Designing a minibinder against a Pontibacter Roadblock/LAMTOR2 domain

This site asks a binder to deal with several kinds of chemistry in a small space: an exposed strand with backbone hydrogen bonds to satisfy, aromatic and aliphatic side chains to cover, and charges of both signs close together. The target is a Roadblock/LAMTOR2 domain-containing protein from Pontibacter, and the sequence used may be one domain of it. All structures and binding effects here are computed estimates that no experiment has checked.

Target sequence: MLMTIDHINIHGPIDSFVDSLTDSNLTCYASDLLEQQGCQSLKELSEAVKRATEVCNCMHVPLQENFKVVFRSVNGEVVQDWRLSRMAYLLTALNADSRNAFVAQLQLEMVSHMLRSA

Starting binder, 66 residues: SFKVTVKARRNGRGELEVTILIEDENGKRYNFTFVFDEKNEEDRLSIEELVEIAKEMVRRIEAEEQ

A model of the two together, with the target as the first chain:
Amino acid sequence: MLMTIDHINIHGPIDSFVDSLTDSNLTCYASDLLEQQGCQSLKELSEAVKRATEVCNCMHVPLQENFKVVFRSVNGEVVQDWRLSRMAYLLTALNADSRNAFVAQLQLEMVSHMLRSA
Amino acid sequence: SFKVTVKARRNGRGELEVTILIEDENGKRYNFTFVFDEKNEEDRLSIEELVEIAKEMVRRIEAEEQ
Repeated sequence: MLMTIDHINIHGPIDSFVDSLTDSNLTCYASDLLEQQGCQSLKELSEAVKRATEVCNCMHVPLQENFKVVFRSVNGEVVQDWRLSRMAYLLTALNADSRNAFVAQLQLEMVSHMLRSA
Repeated sequence: SFKVTVKARRNGRGELEVTILIEDENGKRYNFTFVFDEKNEEDRLSIEELVEIAKEMVRRIEAEEQ
């Protein structure tokens, strides 16, 4: 039995607040790395996201505030993606394959920035 | 059989988010959020289609766990 959509819009104050936080924090999509050619496949992307979540777990950064699995329809096919915070996006990119020029350039730029800011 | 709840909202990027919540007979819960870009309205799926896709995902997950 399917529930009708007419009964799904119960927005309590807590639900609206959580949705607002999600919208303000999770501003990136992991699939942007495919478009930037930082990853060459969904498998590479998924592995980079996984390594980014492991970094967060190690350092006790909350996953729920930085990563949300979502699904898209592309040409009739359901494809997994992730909404990411800016930090999670950068961690994902840093954990992609550094033999890739985009990833290598990002690593060098971040290291150079850190050295100037120290 | 599954208990199914459907939630829809427009997110802060202007995209339509449809969340399908599924609870199996053992009380285990699954959450699937589908995102539709306003530019790609031809890629939209009906609520009924999304529910069936979500049910199939749960069936595959549960089959792999056996």

In the starting model, the binder's third strand pairs with the target's backbone at Phe71, while binder Phe32, Phe34 and Met57 rest against that residue. Binder Arg9 forms salt bridges with target Asp19 and Asp23, and binder Glu17 with target Lys68 and Arg83. Each design makes changes to the binder and is compared with the baseline, the best design so far.

Changing alanine 8 to leucine and threonine 33 to glutamine is predicted to diminish binding sharply. Binder Ala8 only grazes the target, whereas Thr33 lies against target Lys68 and Val70 and pairs with the Phe71 backbone. Glutamine may suit a strand less well than branched threonine, but the variant cannot be placed reliably and either change could be responsible.

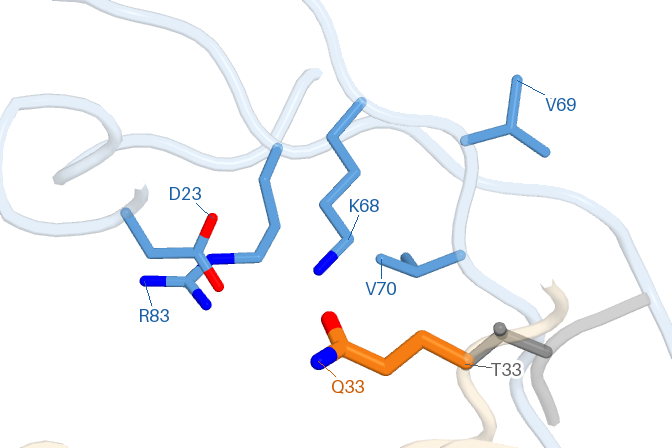
Threonine 33 to glutamine, with the old side chain gray, the new one orange and target residues, including Lys68 and Val70, blue. In every panel, a dashed line is a polar contact in that particular model; only those that persist from model to model count as bonds in the text.

With arginine 13 to tryptophan and aspartate 43 to serine, predicted binding is essentially unchanged. Binder Arg13 hydrogen-bonds to the target's Thr27 backbone and touches Tyr29; tryptophan instead lies across Leu26, Thr27 and Arg83. Binder Ser43 gives up the aspartate's contact with target Ser73. New packing may offset the lost hydrogen bonds, and the starting design remains the baseline.

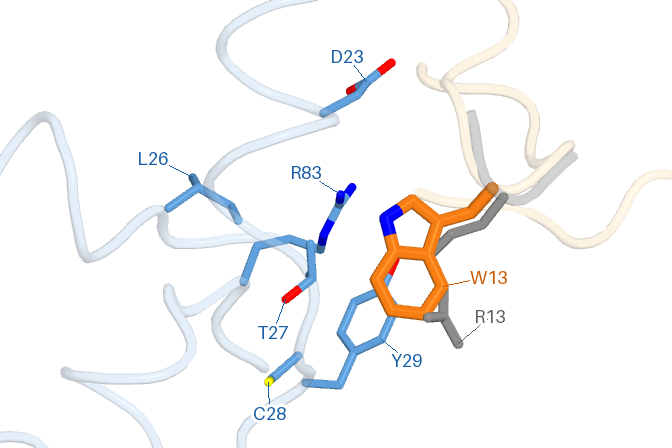
Arginine 13 to tryptophan, near target Leu26, Thr27, Tyr29 and Arg83.

Valine 51 to alanine with isoleucine 53 to alanine is predicted to be tolerated, without gain. In the binder's helix, position 51 stays clear of the target, while shortening Ile53 nearly removes its contact with target Val78. The binder shifts, but that hydrophobic contact appears dispensable.

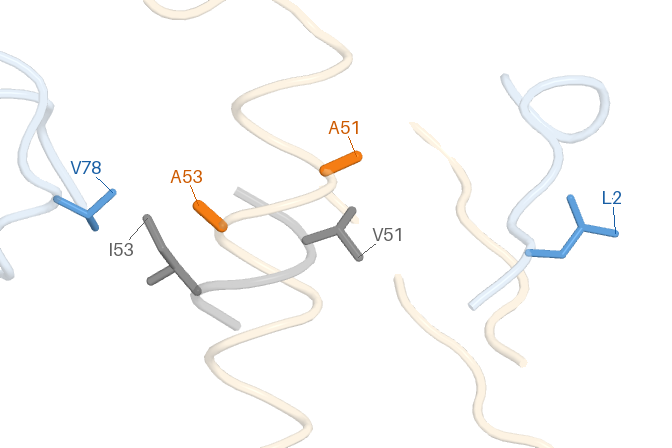
Isoleucine 53 to alanine and valine 51 to alanine, with target Leu2 and Val78.

On changing phenylalanine 32 to leucine and phenylalanine 34 to leucine, the modelled interface deteriorates severely. Both binder rings originally meet target Phe71, and without them no dependable placement emerges. Leucine is hydrophobic too, so the size or flat face of at least one ring probably matters.

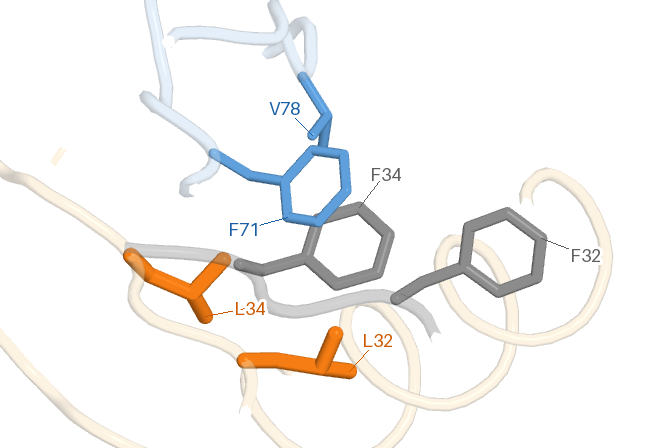
Phenylalanines 32 and 34 to leucine, with target Phe71 and Val78.

Valine 6 to leucine with valine 35 to leucine is predicted to be very damaging. Binder position 6 loses a faint contact with target Ile8. Leu35 keeps the valine's contacts with target Val70 and Phe71 and also reaches Tyr29 and Arg72. However, the binder moves, breaking the links from its Arg9 to target Asp19 and from its Gly12 to target Asp23. Extra local packing may come at the expense of the overall fit.

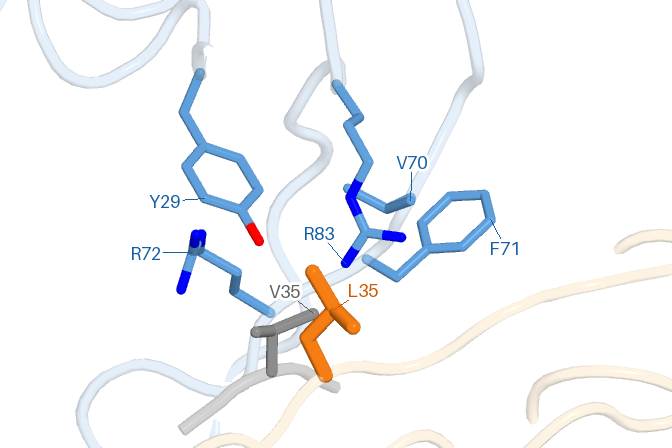
Valine 35 to leucine, among target Tyr29, Val70, Phe71 and Arg72.

Predicted binding is greatly reduced by phenylalanine 34 to glycine and glutamate 48 to lysine. The first removes a ring from target Phe71 and makes the binder's strand more flexible; the second reverses a charge beside target Leu2. The model finds no convincing arrangement, plausibly because of the missing ring, though the changes are not separated.

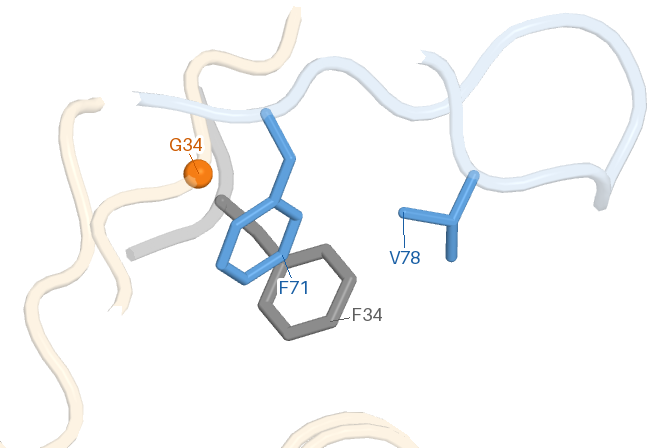
Phenylalanine 34 to glycine, with target Phe71 and Val78.

Arginine 13 to asparagine with glutamate 15 to histidine is predicted to boost binding. Binder Asn13 keeps the hydrogen bond to the target's Thr27 backbone and adds one to Arg83, which a neutral amide can approach without repulsion. His15, like the glutamate, touches and hydrogen-bonds to target Tyr29. Binder Asn11 now also bonds to Tyr29 and leans on Arg83. This fuller polar network may explain the gain, and both changes enter the baseline.

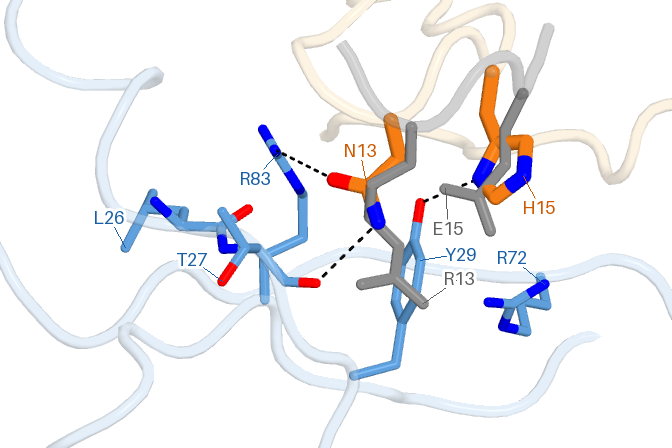
Arginine 13 to asparagine and glutamate 15 to histidine, near target Thr27, Tyr29 and Arg83.

With asparagine 11 to valine and glutamate 17 to glutamine, the modelled interface deteriorates markedly. Valine cannot hydrogen-bond to target Tyr29 and scarcely reaches Arg83. Glutamine trades the salt bridges to target Lys68 and Arg83 for hydrogen bonds to Asp23 and Arg83. Although this removes an acid from beside Asp23, the binder shifts and its Asn13 lets go of target Thr27.

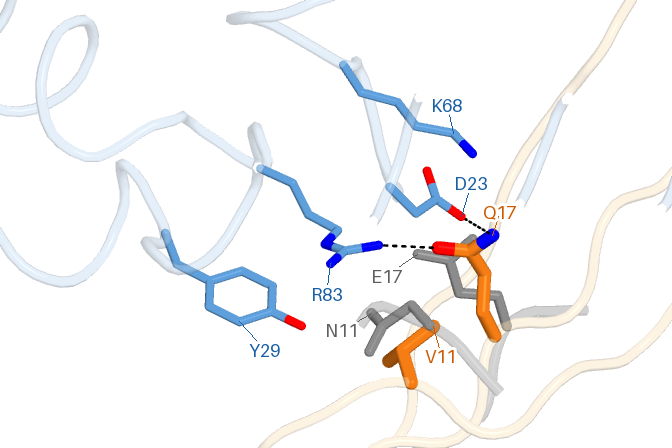
Glutamate 17 to glutamine and asparagine 11 to valine, with target Asp23, Tyr29, Lys68 and Arg83.

Lysine 7 to proline with asparagine 13 to glutamine leaves predicted binding about the same. Binder Lys7 only brushes target Ile8, and proline makes no lasting contact. Gln13 preserves the hydrogen bonds to target Thr27 and Arg83 and extends to Tyr29, so the longer amide seems an adequate substitute. Neither change is kept.

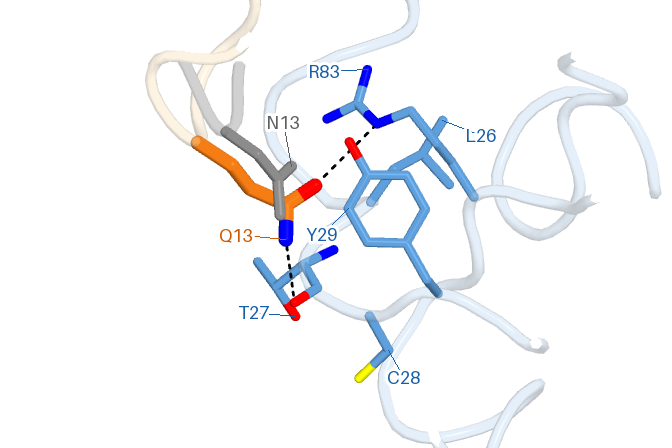
Asparagine 13 to glutamine, near target Thr27, Tyr29 and Arg83.

Changing asparagine 11 to leucine and phenylalanine 34 to tryptophan is predicted to diminish binding greatly. Binder Leu11 still touches target Arg83 but loses the bond to Tyr29. Trp34 stays on target Phe71 and spreads to Arg72. The binder is displaced, and its Asn13 and Asp37 lose their links to target Thr27 and Arg72 respectively. Lost polarity, added bulk or both could be the cause.

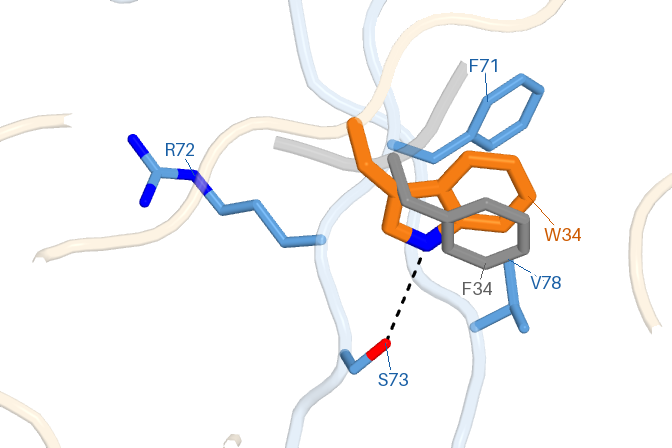
Phenylalanine 34 to tryptophan, beside target Phe71 and Arg72.

Predicted binding is heavily reduced with valine 6 to isoleucine and asparagine 11 to aspartate. Binder Val6 hardly meets the target, whereas Asn11 engages Tyr29 and Arg83. Aspartate has the same shape but cannot donate a hydrogen bond and brings charge near target Asp23. The variant's position is too uncertain to confirm this explanation.

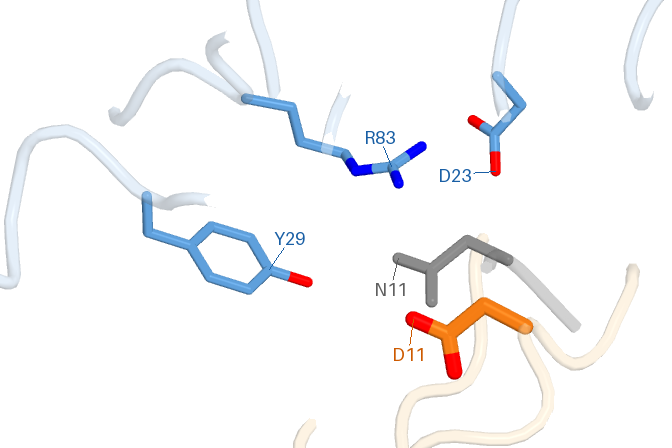
Asparagine 11 to aspartate, laid onto the earlier design's pose, with target Asp23, Tyr29 and Arg83.

Glutamate 17 to serine with phenylalanine 32 to methionine is predicted to be highly damaging. Short, neutral serine cannot form the salt bridges to target Lys68 and Arg83, and flexible methionine replaces a ring against target Phe71. With both regions altered, the binder has no well-defined placement.

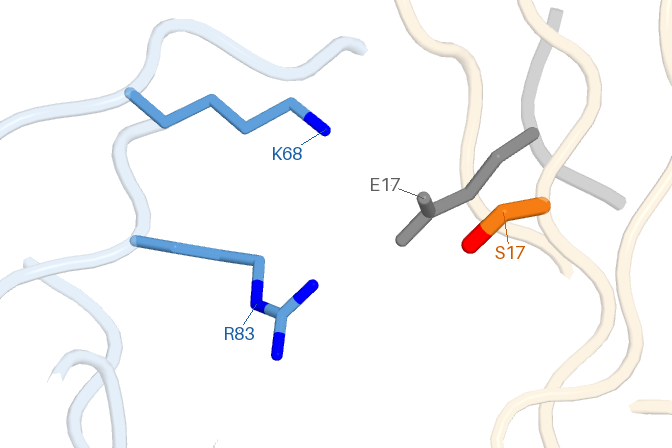
Glutamate 17 to serine, with target Lys68 and Arg83.

The changes arginine 9 to glycine and glutamate 17 to lysine make the modelled interface deteriorate drastically. Glycine removes the salt bridges to target Asp19 and Asp23, and lysine puts a positive charge where glutamate paired with target Lys68 and Arg83. No reliable complex results, consistent with a loss of charge complementarity.

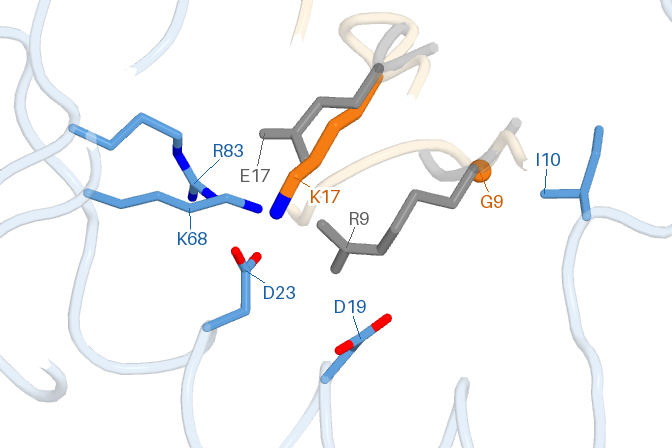
Arginine 9 to glycine and glutamate 17 to lysine, laid onto the earlier design's pose, with target Asp19, Asp23, Lys68 and Arg83.

With glutamate 17 to leucine and glutamate 48 to isoleucine, predicted binding is strongly reduced. Binder Glu48 has no stable target contact in this baseline, so suspicion falls on Leu17, which offers target Lys68 and Arg83 no counter-charge. The model cannot settle on a bound position.

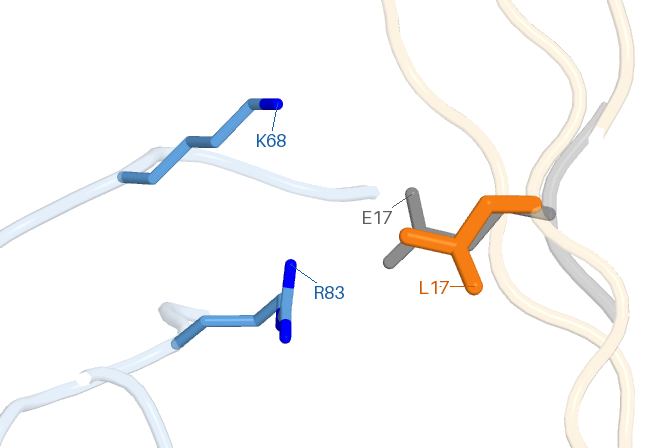
Glutamate 17 to leucine, with target Lys68 and Arg83.

Asparagine 13 to arginine with threonine 33 to serine is predicted to be tolerated, with no real advantage. Binder Arg13 exchanges the hydrogen bonds to target Thr27 and Arg83 for contact with Tyr29 and a salt bridge to Asp32. Ser33 loses the packing against target Lys68 and Val70 but stays paired with the Phe71 backbone, which may be the more important interaction. The binder moves, and the baseline stands.

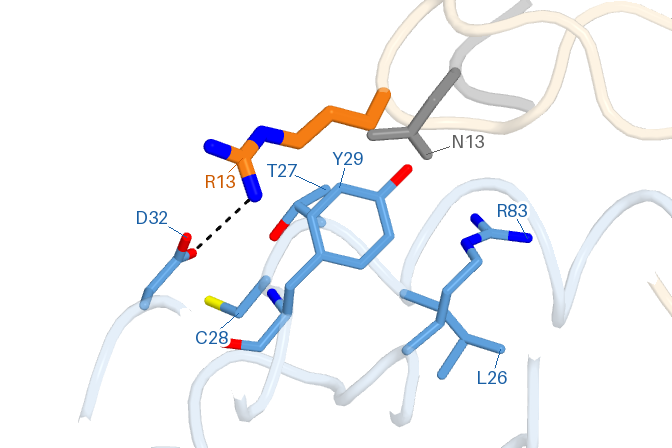
Asparagine 13 to arginine, near target Thr27, Tyr29, Asp32 and Arg83.

Arginine 10 to tyrosine with threonine 33 to aspartate is predicted to diminish binding severely. Binder Arg10 makes no consistent target contact. Aspartate is a poor strand former and, though near target Lys68, places charge against Val70, so it may upset the pairing that threonine and serine maintain. With no trustworthy complex, this remains an inference.

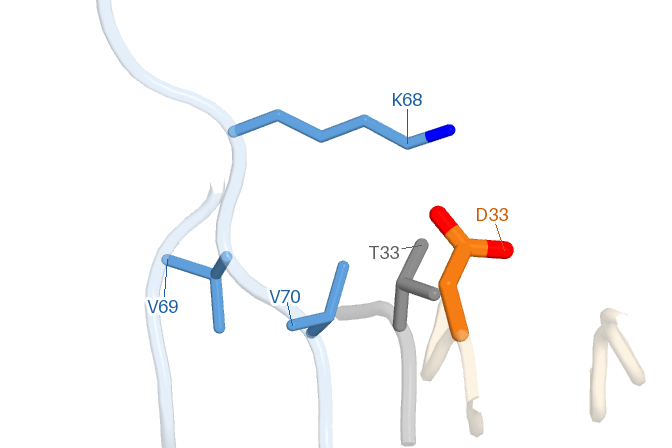
Threonine 33 to aspartate, beside target Lys68, Val69 and Val70.

With glycine 12 to histidine and glutamate 42 to lysine, the modelled interface improves. Binder Gly12 only skims target Arg83, whereas His12 rests against Asp23 and Ser24 and hydrogen-bonds to Asp23 through its backbone. Position 42 stays off the target, though nearby binder Asn40 gains a bond to the target's Ser73 backbone. The histidine is the more direct explanation, but is not tested alone. Both changes join the baseline.

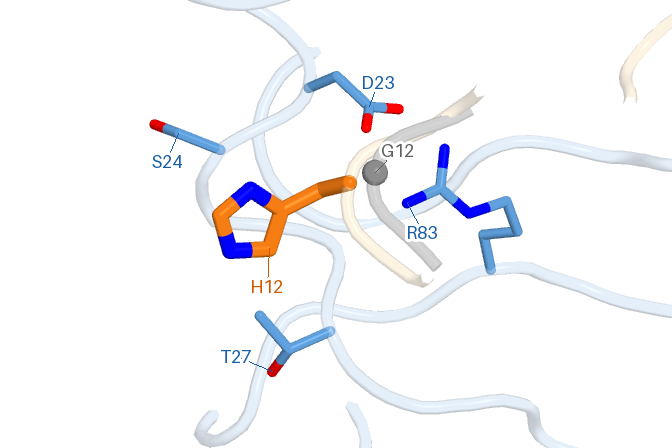
Glycine 12 to histidine, near target Asp23, Ser24, Thr27 and Arg83.

Predicted binding is reduced by asparagine 13 to arginine and valine 35 to isoleucine. Binder Arg13 again leaves target Thr27 and Arg83 for Tyr29 and Asp32, while Ile35 keeps the valine's contacts and adds target Arg72. The binder shifts, losing the bond from its His12 to target Asp23 and the salt bridge from its Lys39 to target Glu35. Since Arg13 is tolerated in an earlier design, bulk at position 35 may be responsible, although the baseline differs.

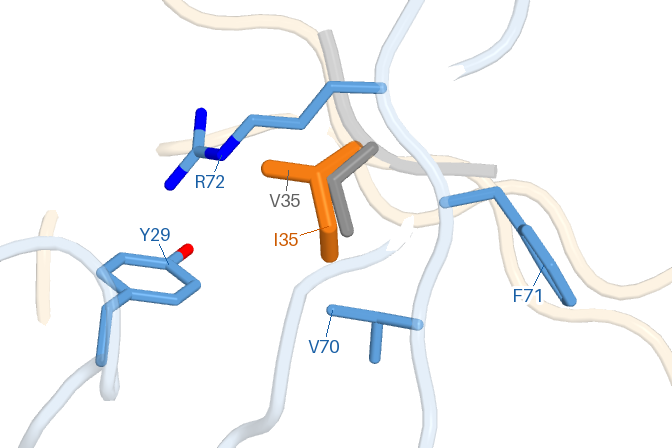
Valine 35 to isoleucine, among target Tyr29, Val70, Phe71 and Arg72.

Valine 4 to isoleucine with glutamate 17 to aspartate is predicted to be damaging. Binder position 4 loses its light contact with target Thr4, Ile5 and Asp6. Asp17 keeps the salt bridge to target Arg83 but not to Lys68, suggesting that reach matters as well as charge. As the binder moves, its Asn11 and His12 lose their bonds to target Tyr29 and Asp23 respectively.

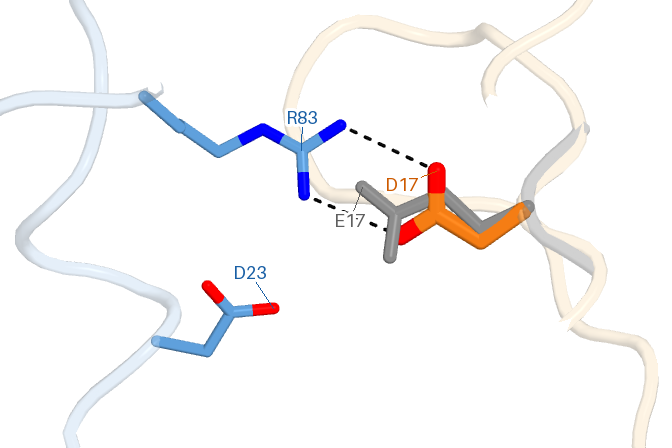
Glutamate 17 to aspartate, with the old binder laid onto the new pose and target Asp23 and Arg83 drawn.

The best design overall carries glycine 12 to histidine, arginine 13 to asparagine, glutamate 15 to histidine and glutamate 42 to lysine. Its predicted binding is greatly improved over the start, and its interface is modelled with confidence.

Final binder: SFKVTVKARRNHNGHLEVTILIEDENGKRYNFTFVFDEKNEKDRLSIEELVEIAKEMVRRIEAEEQ

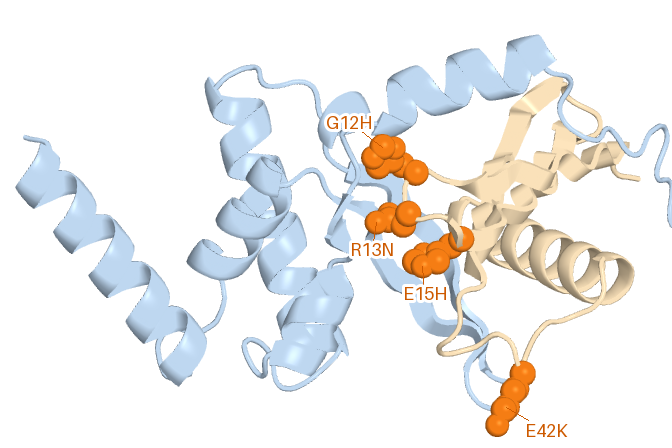
The whole final complex, with the target pale blue, the binder pale orange and side chains that differ from the start as orange spheres.

The predictions favor a binder that pairs its third strand with the target's backbone at Phe71, using compact, uncharged residues: threonine or serine at 33 and valine at 35, with phenylalanines at 32 and 34 against the target's ring. Alongside, they favor Glu17, long enough to reach both target Lys68 and Arg83, and Arg9 opposite target Asp23. Binder Asn11, His12, Asn13 and His15 supply polar contacts to target Asp23, Thr27, Tyr29 and Arg83. Position 13 accepts varied side chains, and the bulk of Ile53 seems optional.

The predictions disfavor replacing Glu17, Asn11 or either of these phenylalanines, enlarging Val35, and putting glutamine or aspartate at 33. Because every design combines changes, these preferences for individual positions are inferences, best supported where several different replacements point the same way.